Design review of a nanobody against alpha-ketoglutarate-dependent dioxygenase AlkB

Target, AlkB from Actinomycetota (possibly a single domain): MTLFDRGDVRQLLPYDGEVWYHTDVFTLTEAREHLIALVDETPWESRNIVLFGREVPQPRLACWYGDRAYTYSGLTLEPRDFTPRLRELAEVAAGFADCSFNTVLANLYRDGHDSMGWHADDERELGSEPVIASLSFGAVRRFRFRHRESREVVEVALEPGSVLVMRGLTQHCWMHDLPKTTKVTEPRVNLTFRHIA

Starting nanobody, 121 residues: EVQLVESGGGVVQPGGSLRLSCAASGFTSGIKFIYWYRQAAGIERELIARILTNKPIYYVDSVKGRFTISRDNSENTMYLQMNSLRAEDTGLYYCAAFSASIELGIAAYYWGQGTLVTVSS

Modelled complex:
Amino acid sequence: MTLFDRGDVRQLLPYDGEVWYHTDVFTLTEAREHLIALVDETPWESRNIVLFGREVPQPRLACWYGDRAYTYSGLTLEPRDFTPRLRELAEVAAGFADCSFNTVLANLYRDGHDSMGWHADDERELGSEPVIASLSFGAVRRFRFRHRESREVVEVALEPGSVLVMRGLTQHCWMHDLPKTTKVTEPRVNLTFRHIA
Amino acid sequence: EVQLVESGGGVVQPGGSLRLSCAASGFTSGIKFIYWYRQAAGIERELIARILTNKPIYYVDSVKGRFTISRDNSENTMYLQMNSLRAEDTGLYYCAAFSASIELGIAAYYWGQGTLVTVSS
């Protein structure tokens, strides 16, 4: 229970990047309503990756929205128009990030068996110092940053109704992941907003 | 110096109306979000309304249809219009704002000191 909810913001990275974490951006009631609506409204897709010569499903479901197609590894993701809910959430994300966004990747982690491996958002179409806003709904999940050179690890528990803003040198100098866990049985939805030129 | 100053609180009978104001000064970047909170005696502060720029985006269920949050485009003044007031609306009402500038490296919340609203017969 929070005795006083002042809306908190913290810079998470000690150097070579900027990651601002905002809690209680949405009330728990709002966050639950968004979670339910997003799970129901989103045409979730399952896609395969190749691992050790075998085709296995990605450990999460996703859906791409915006005004740009996204192509990687020979696969082009066809964009869908923002729904009214996603347009509203893009505006909230833009307010915290102080920039506009034209795309969003919705991710569904069905339970703790779903994950996201170590990576950086460093694709060319994102620019040299991308600003990325990630909204979280549902189950709390660990999220980790690892510095590419020093190997220092920074962790945060991503709470429902929070916003994570990554900017500066973050994608150049740090990797991030969302590890599997047997302790979480409830779903998490993440909305990752980006600007693609 | 950044300041938020609330005004417009007072004593009103049940069924009455009040309009709270929140005057903002000293902001170097635009205000992105404006909030109204209330705190009744002995309980924790509750978010009651939120506006993004000029668009209301949240009201708690207990005030929906009775309270309206708004912002004056020509002034840095924000308002909470409170209609059909009830005894349970009694409390200290706080204005808060979030301001951000990527260029200036600013991301911060600011709070007013509050204005008292008493609804009693």

The site combines a hydrophobic patch around target Val92, Gly95 and Phe96 with acidic target residues Glu30, Glu91 and Asp98. Initially, binder Phe33 and Phe98 meet the patch, while binder Arg50, Lys55 and Lys32 pair with those acids, respectively. All structures and binding effects here are computed rather than measured.

Numbering is sequential along each chain, not an antibody scheme, and residues belong to the binder unless marked as the target's. Each variant is made from the template, the best design so far.

Introduced into the starting design, p.Ser101Pro and p.Ile102Gln produce a large predicted loss in binding. No reliable pose emerges. In the template, CDR3 Ile102 rests against target Asp98 and Val131, and its backbone hydrogen-bonds to that aspartate. Proline next door may distort this arrangement, although either mutation could be responsible.

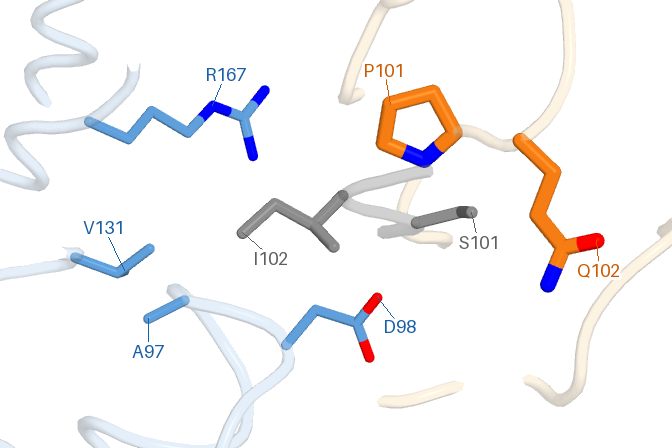
Mutations p.Ser101Pro and p.Ile102Gln are overlaid on the template's pose near target Asp98 and Val131, with old side chains gray, new ones orange and target residues blue. Dashes in these pictures mark polar contacts in a single prediction; a bond that most other predictions lack is treated as absent in the text.

Together, p.Phe33His and p.Ile102Arg are expected to leave the nanobody binding more tightly, and both enter the template. Arg102 keeps the backbone bond and adds contact with target Cys99, while CDR1 His33 loses target Val92. A positive charge may suit the surroundings of target Asp98, though no salt bridge appears.

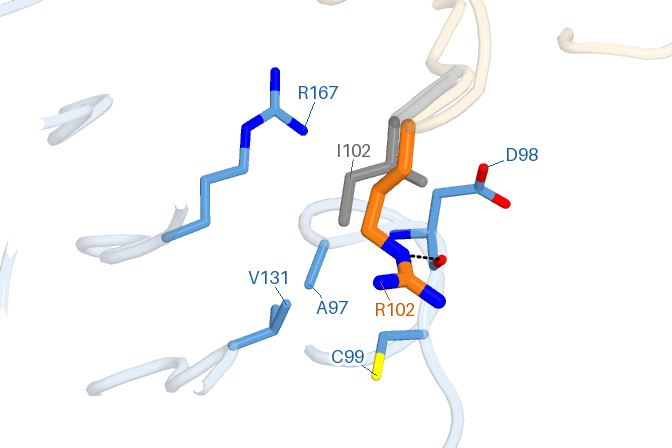
Mutation p.Ile102Arg is shown beside target Asp98, Cys99 and Val131.

With p.His33Phe and p.Pro56Leu, predicted binding is greatly enhanced, and both are kept. The restored phenylalanine regains target Val92, plausibly suiting the hydrophobic patch better than polar histidine. In CDR2, Leu56 retains proline's contact with target Glu88 but not target Val92, and Thr53 and Lys55 now engage that glutamate too. Either mutation may drive the gain.

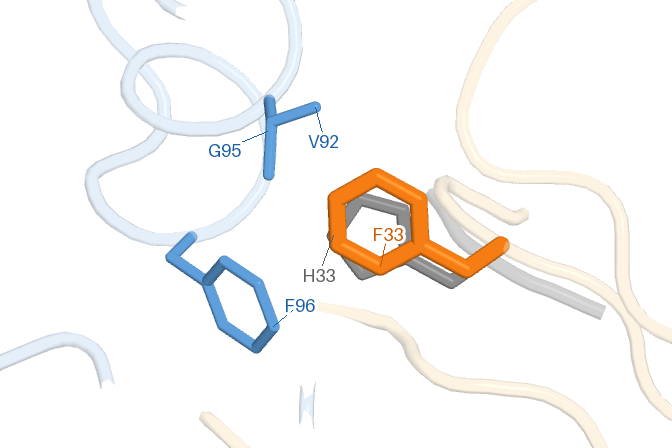
Mutation p.His33Phe is shown with target Val92, Gly95 and Phe96.

Adding p.Leu52Gln and p.Ser101Glu produces a steep drop in predicted binding, with no dependable pose. Leu52 lies against target Phe26 and Val92, where an amide is probably less suitable. Glutamate at 101 could also repel nearby target Asp98.

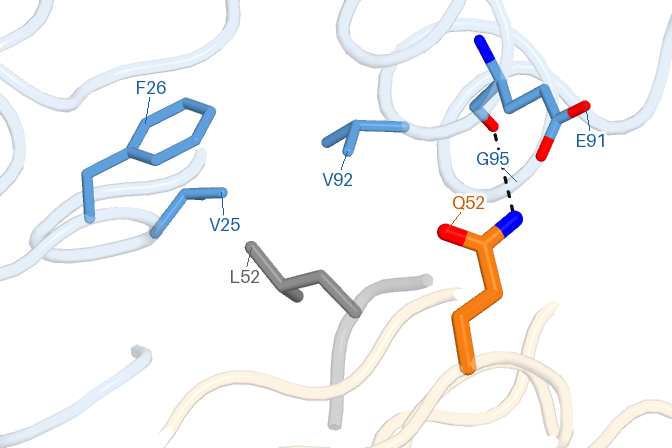
Mutation p.Leu52Gln is shown near target Phe26 and Val92.

The combination p.Lys55Leu, p.Tyr58Arg and p.Phe98Trp is predicted to leave binding much weaker. Leu55 still touches target Glu88 but lacks a complementary charge, and Arg58 keeps target Glu30 while losing target Thr27. Trp98 retains target His22 and Phe96, even adding a hydrogen bond to the target Gly95 backbone. These contacts do not explain so large a loss.

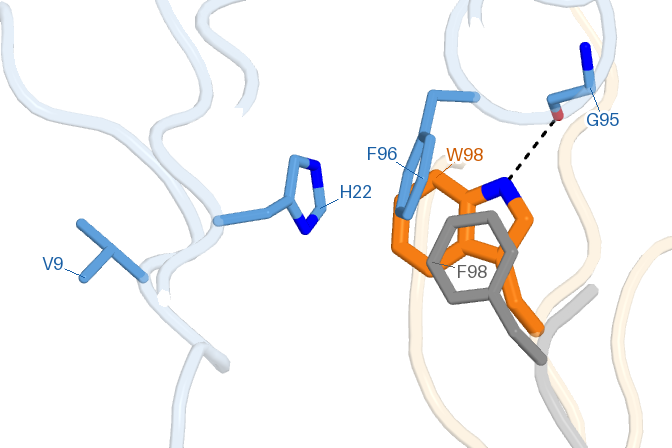
Mutation p.Phe98Trp is shown with target His22, Gly95 and Phe96.

In the presence of p.Leu52His, p.Tyr58Phe and p.Phe98Trp, modelled binding is sharply diminished, and the nanobody cannot be placed with confidence. Trp98 recurs, suggesting that its bulk is unwelcome, but added polarity at 52 or the missing hydroxyl at 58 could also matter.

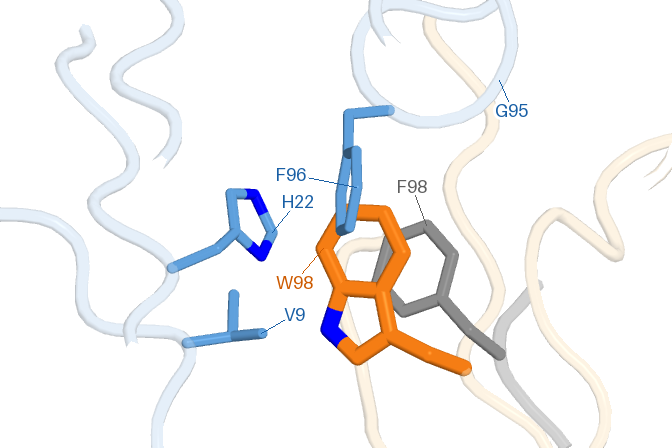
Mutation p.Phe98Trp is overlaid on the template's pose near target His22 and Phe96.

Introducing p.Lys32Tyr and p.Ala100Arg produces essentially no net change in predicted binding, so the template stays. Tyr32 hydrogen-bonds to target Asp98, and Arg100 takes over lysine's salt bridge. The pose shifts and Arg102 loses its hold on that aspartate, so gains and losses may cancel.

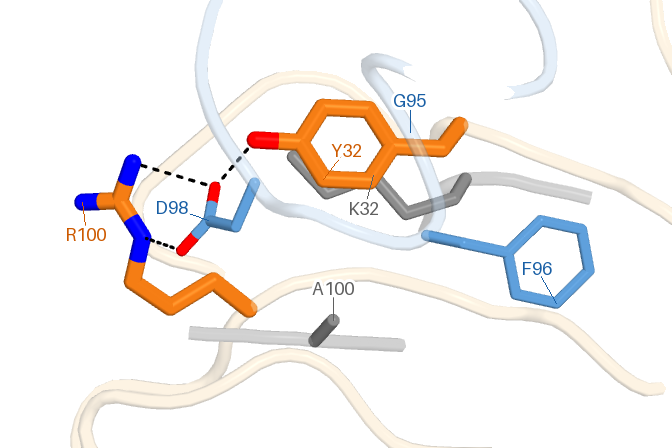
Mutations p.Lys32Tyr and p.Ala100Arg are shown around target Asp98.

The mutations p.Leu52Tyr, p.Ala100Ser and p.Ala107Ser are expected to tighten binding, and all are carried forward. Tyr52 keeps target Phe26 and Val92, extends to target Val25 and Phe96, and hydrogen-bonds to the target Val25 backbone. Where the alanines only graze the surface, Ser100 bonds to the target Gly95 backbone and Ser107 meets target Trp20. Each new contact plausibly helps, but their shares are unresolved.

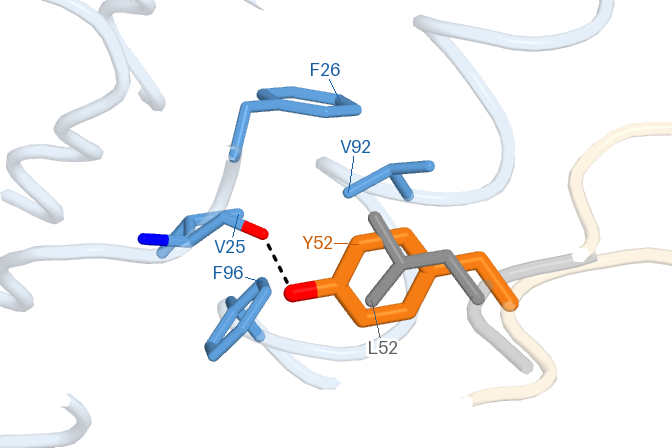
Mutation p.Leu52Tyr is shown among target Val25, Phe26, Val92 and Phe96.

With p.Arg50Phe and p.Ser100Leu, computed binding is greatly diminished, and the pose is uncertain. Phenylalanine cannot reproduce arginine's salt bridge to target Glu30 or its hydrogen bond to the target Val25 backbone. Leucine likewise lacks serine's hydroxyl, so lost polar anchoring is a likely cause.

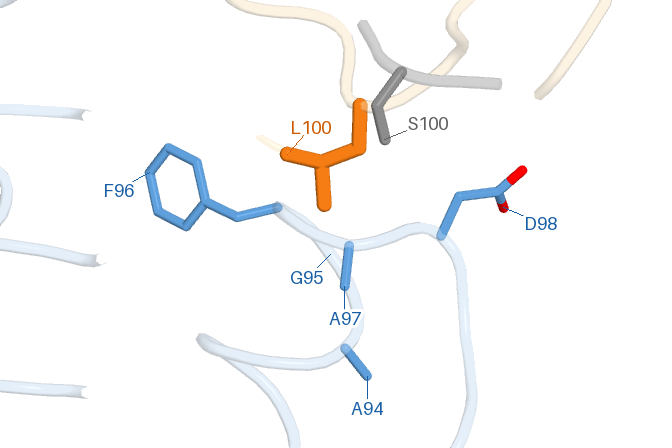
Mutation p.Ser100Leu is overlaid on the template's pose near target Gly95 and Asp98.

Placed in the template, p.Thr53Ile and p.Ser101Phe produce a large predicted loss. Position 53 trades its hydrogen bond with target Glu88 for packing against target Glu91, while Phe101 hardly reaches the target. Lys55 loses its contact and Ser100 its bond, and the added hydrophobic bulk apparently offers little in return.

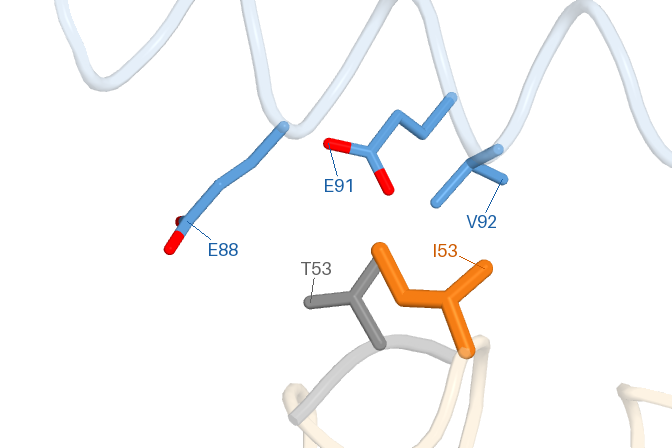
Mutation p.Thr53Ile is shown beside target Glu88 and Glu91.

The pair p.Thr53Arg and p.Ser100Ala is expected to leave the nanobody binding far less tightly. Arg53 gains a salt bridge to target Glu91, but positions 53 and 55 release target Glu88, and positions 50 and 100 lose their bonds to the target backbone. The new charge pair seems unable to replace that network.

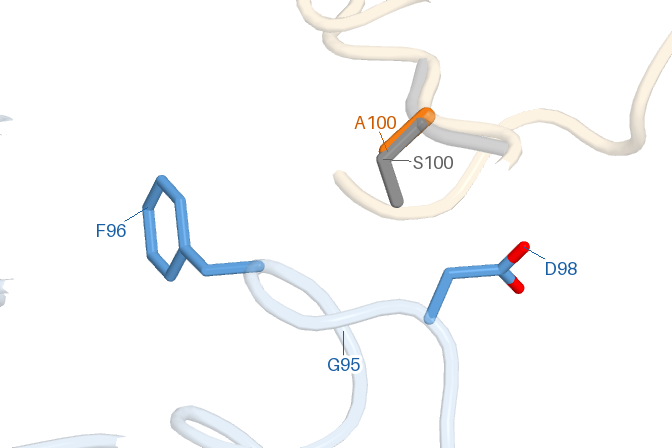
Mutation p.Ser100Ala is shown near target Gly95, Phe96 and Asp98.

In the presence of p.Ser101Tyr and p.Arg102Glu, predicted binding falls steeply. Neither new residue keeps a stable contact, whereas Arg102 hydrogen-bonds with target Asp98 and lies against target Val131 and Arg167. Ser100 and Ser107 lose their contacts as well. Repulsion between Glu102 and target Asp98 may displace this stretch of CDR3.

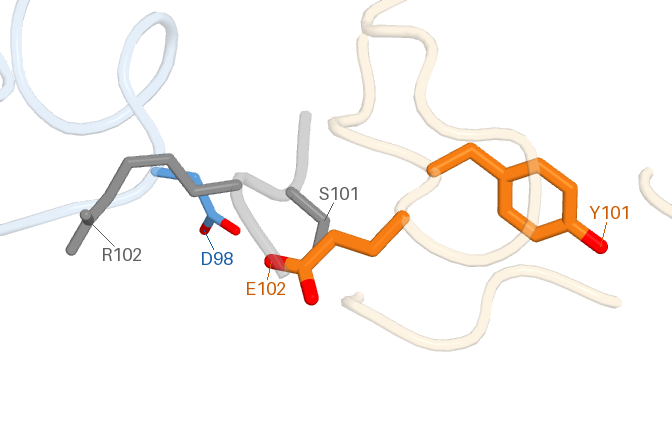
Mutations p.Ser101Tyr and p.Arg102Glu are shown near target Asp98, with the template overlaid on the variant's pose.

Introducing p.Arg50Ile, p.Tyr52Arg and p.Tyr109His produces a major loss in modelled binding, without a trustworthy pose. Both residues that bond to the target Val25 backbone are replaced, as is the tyrosine against target Val9. Arg52 would also bring charge to a hydrophobic surface, which probably adds to the cost.

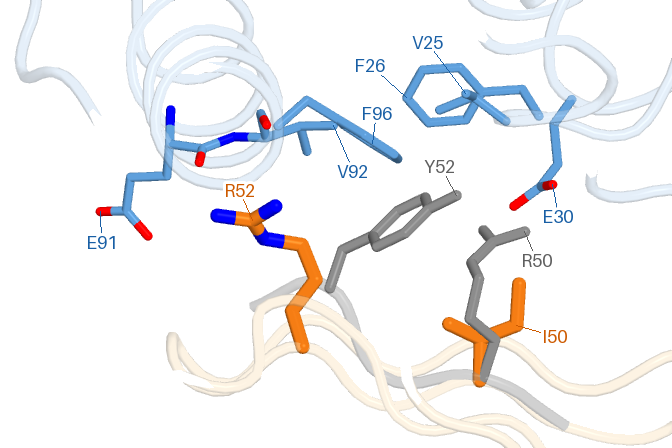
Mutations p.Arg50Ile and p.Tyr52Arg are overlaid on the template's pose near target Val25, Phe26 and Glu30.

Together, p.Lys32Gln and p.Ser100Gln are predicted to leave binding much weaker. Neutral Gln32 forfeits the salt bridge to target Asp98, and Gln100 bonds to the backbone of target Phe96 instead of target Gly95. Arg102 loses target Val131 and sits close to the like charge of target Arg167, possibly compounding the damage.

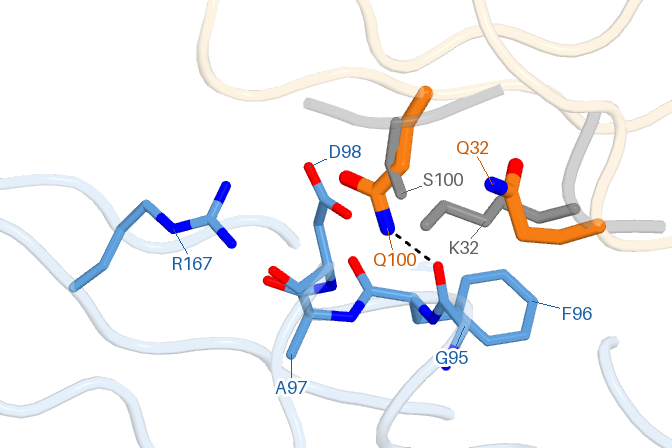
Mutations p.Lys32Gln and p.Ser100Gln are shown with target Gly95, Phe96, Asp98 and Arg167.

With p.Tyr52Leu and p.Tyr58Lys, computed binding is diminished. Leu52 retains target Phe26 and Val92 but gives up target Val25 and Phe96, including the backbone bond. Lys58 keeps target Glu30 but loses target Thr27. Both changes fit a preference for tyrosine's broader coverage.

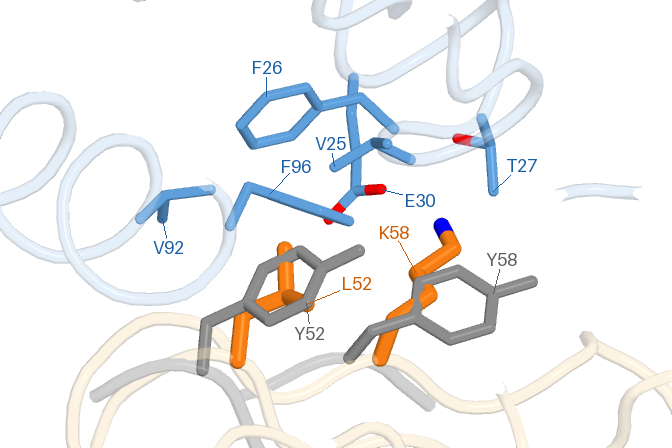
Mutations p.Tyr52Leu and p.Tyr58Lys are shown near target Val25, Thr27, Glu30 and Val92.

Adding p.Lys32Thr and p.Tyr52Ile produces a large drop in predicted binding. Thr32 cannot form the salt bridge with target Asp98, and Ile52 reaches only target Val92. Thr53 and Lys55 also release target Glu88, suggesting that both CDR1 and CDR2 lose grip.

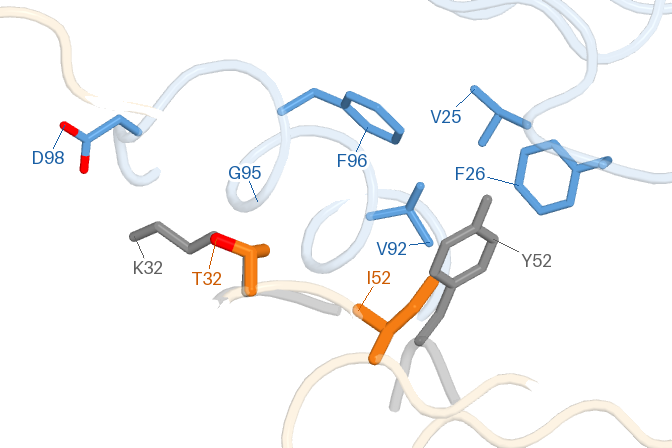
Mutations p.Lys32Thr and p.Tyr52Ile are shown with target Val25, Val92 and Asp98.

The pair p.Phe33Ile and p.Ser107Arg is expected to leave the nanobody binding far more weakly. No convincing pose is available to explain why. Isoleucine may cover the hydrophobic patch less fully than phenylalanine, and arginine may crowd target Trp20.

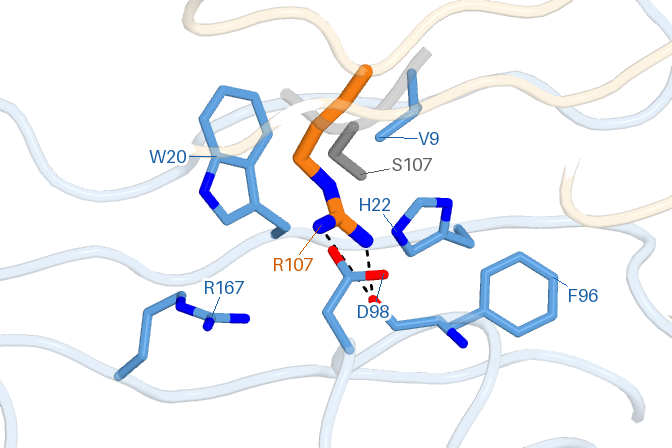
Mutation p.Ser107Arg is shown near target Val9, Trp20 and Arg167.

In the presence of p.Thr53Arg, p.Lys55Asp and p.Leu56Tyr, predicted binding is greatly diminished. This is despite a salt bridge from Arg53 to target Glu91 and new Tyr56 contacts with target Phe26, Val92 and His34. Losing threonine's bond to target Glu88, and placing negative Asp55 near that acid, may outweigh those additions.

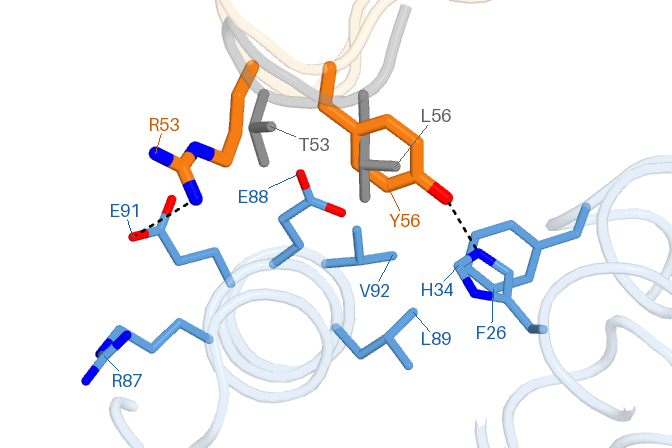
Mutations p.Thr53Arg and p.Leu56Tyr are shown among target Phe26, His34, Glu88 and Glu91.

The best design overall is the template carrying p.Leu52Tyr, p.Pro56Leu, p.Ala100Ser, p.Ile102Arg and p.Ala107Ser. It is predicted to bind far better than the starting nanobody, with a confidently modelled interface.

Final sequence: EVQLVESGGGVVQPGGSLRLSCAASGFTSGIKFIYWYRQAAGIERELIARIYTNKLIYYVDSVKGRFTISRDNSENTMYLQMNSLRAEDTGLYYCAAFSSSRELGISAYYWGQGTLVTVSS

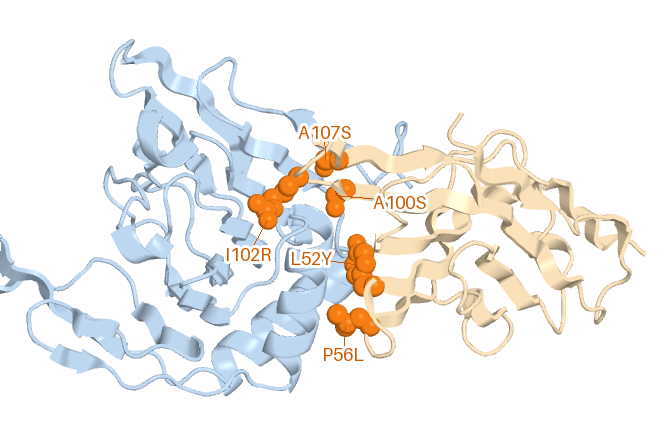
The final complex is shown with the target pale blue, the binder pale orange and side chains that differ from the start as orange spheres.

The predictions favor aromatic coverage of the target's hydrophobic patch: Phe33 and Phe98, joined by Tyr52, which also bonds to the target Val25 backbone. Around it, they favor basic or hydrogen-bonding partners for the acids, with Arg50 at target Glu30, Thr53 and Lys55 at target Glu88, and Lys32 and Arg102 at target Asp98. Leu56, Tyr58 and Ser107 supply further packing, and Ser100 bonds to the target backbone. Because every variant combines mutations, these individual preferences remain inferences.

The predictions disfavor acidic side chains at 55, 101 or 102, glutamine, histidine or arginine at 52, and tryptophan at 98. Enlarging Ser101 brings no evident benefit. Above all, they argue against giving up established hydrogen bonds and salt bridges simply to add contacts elsewhere.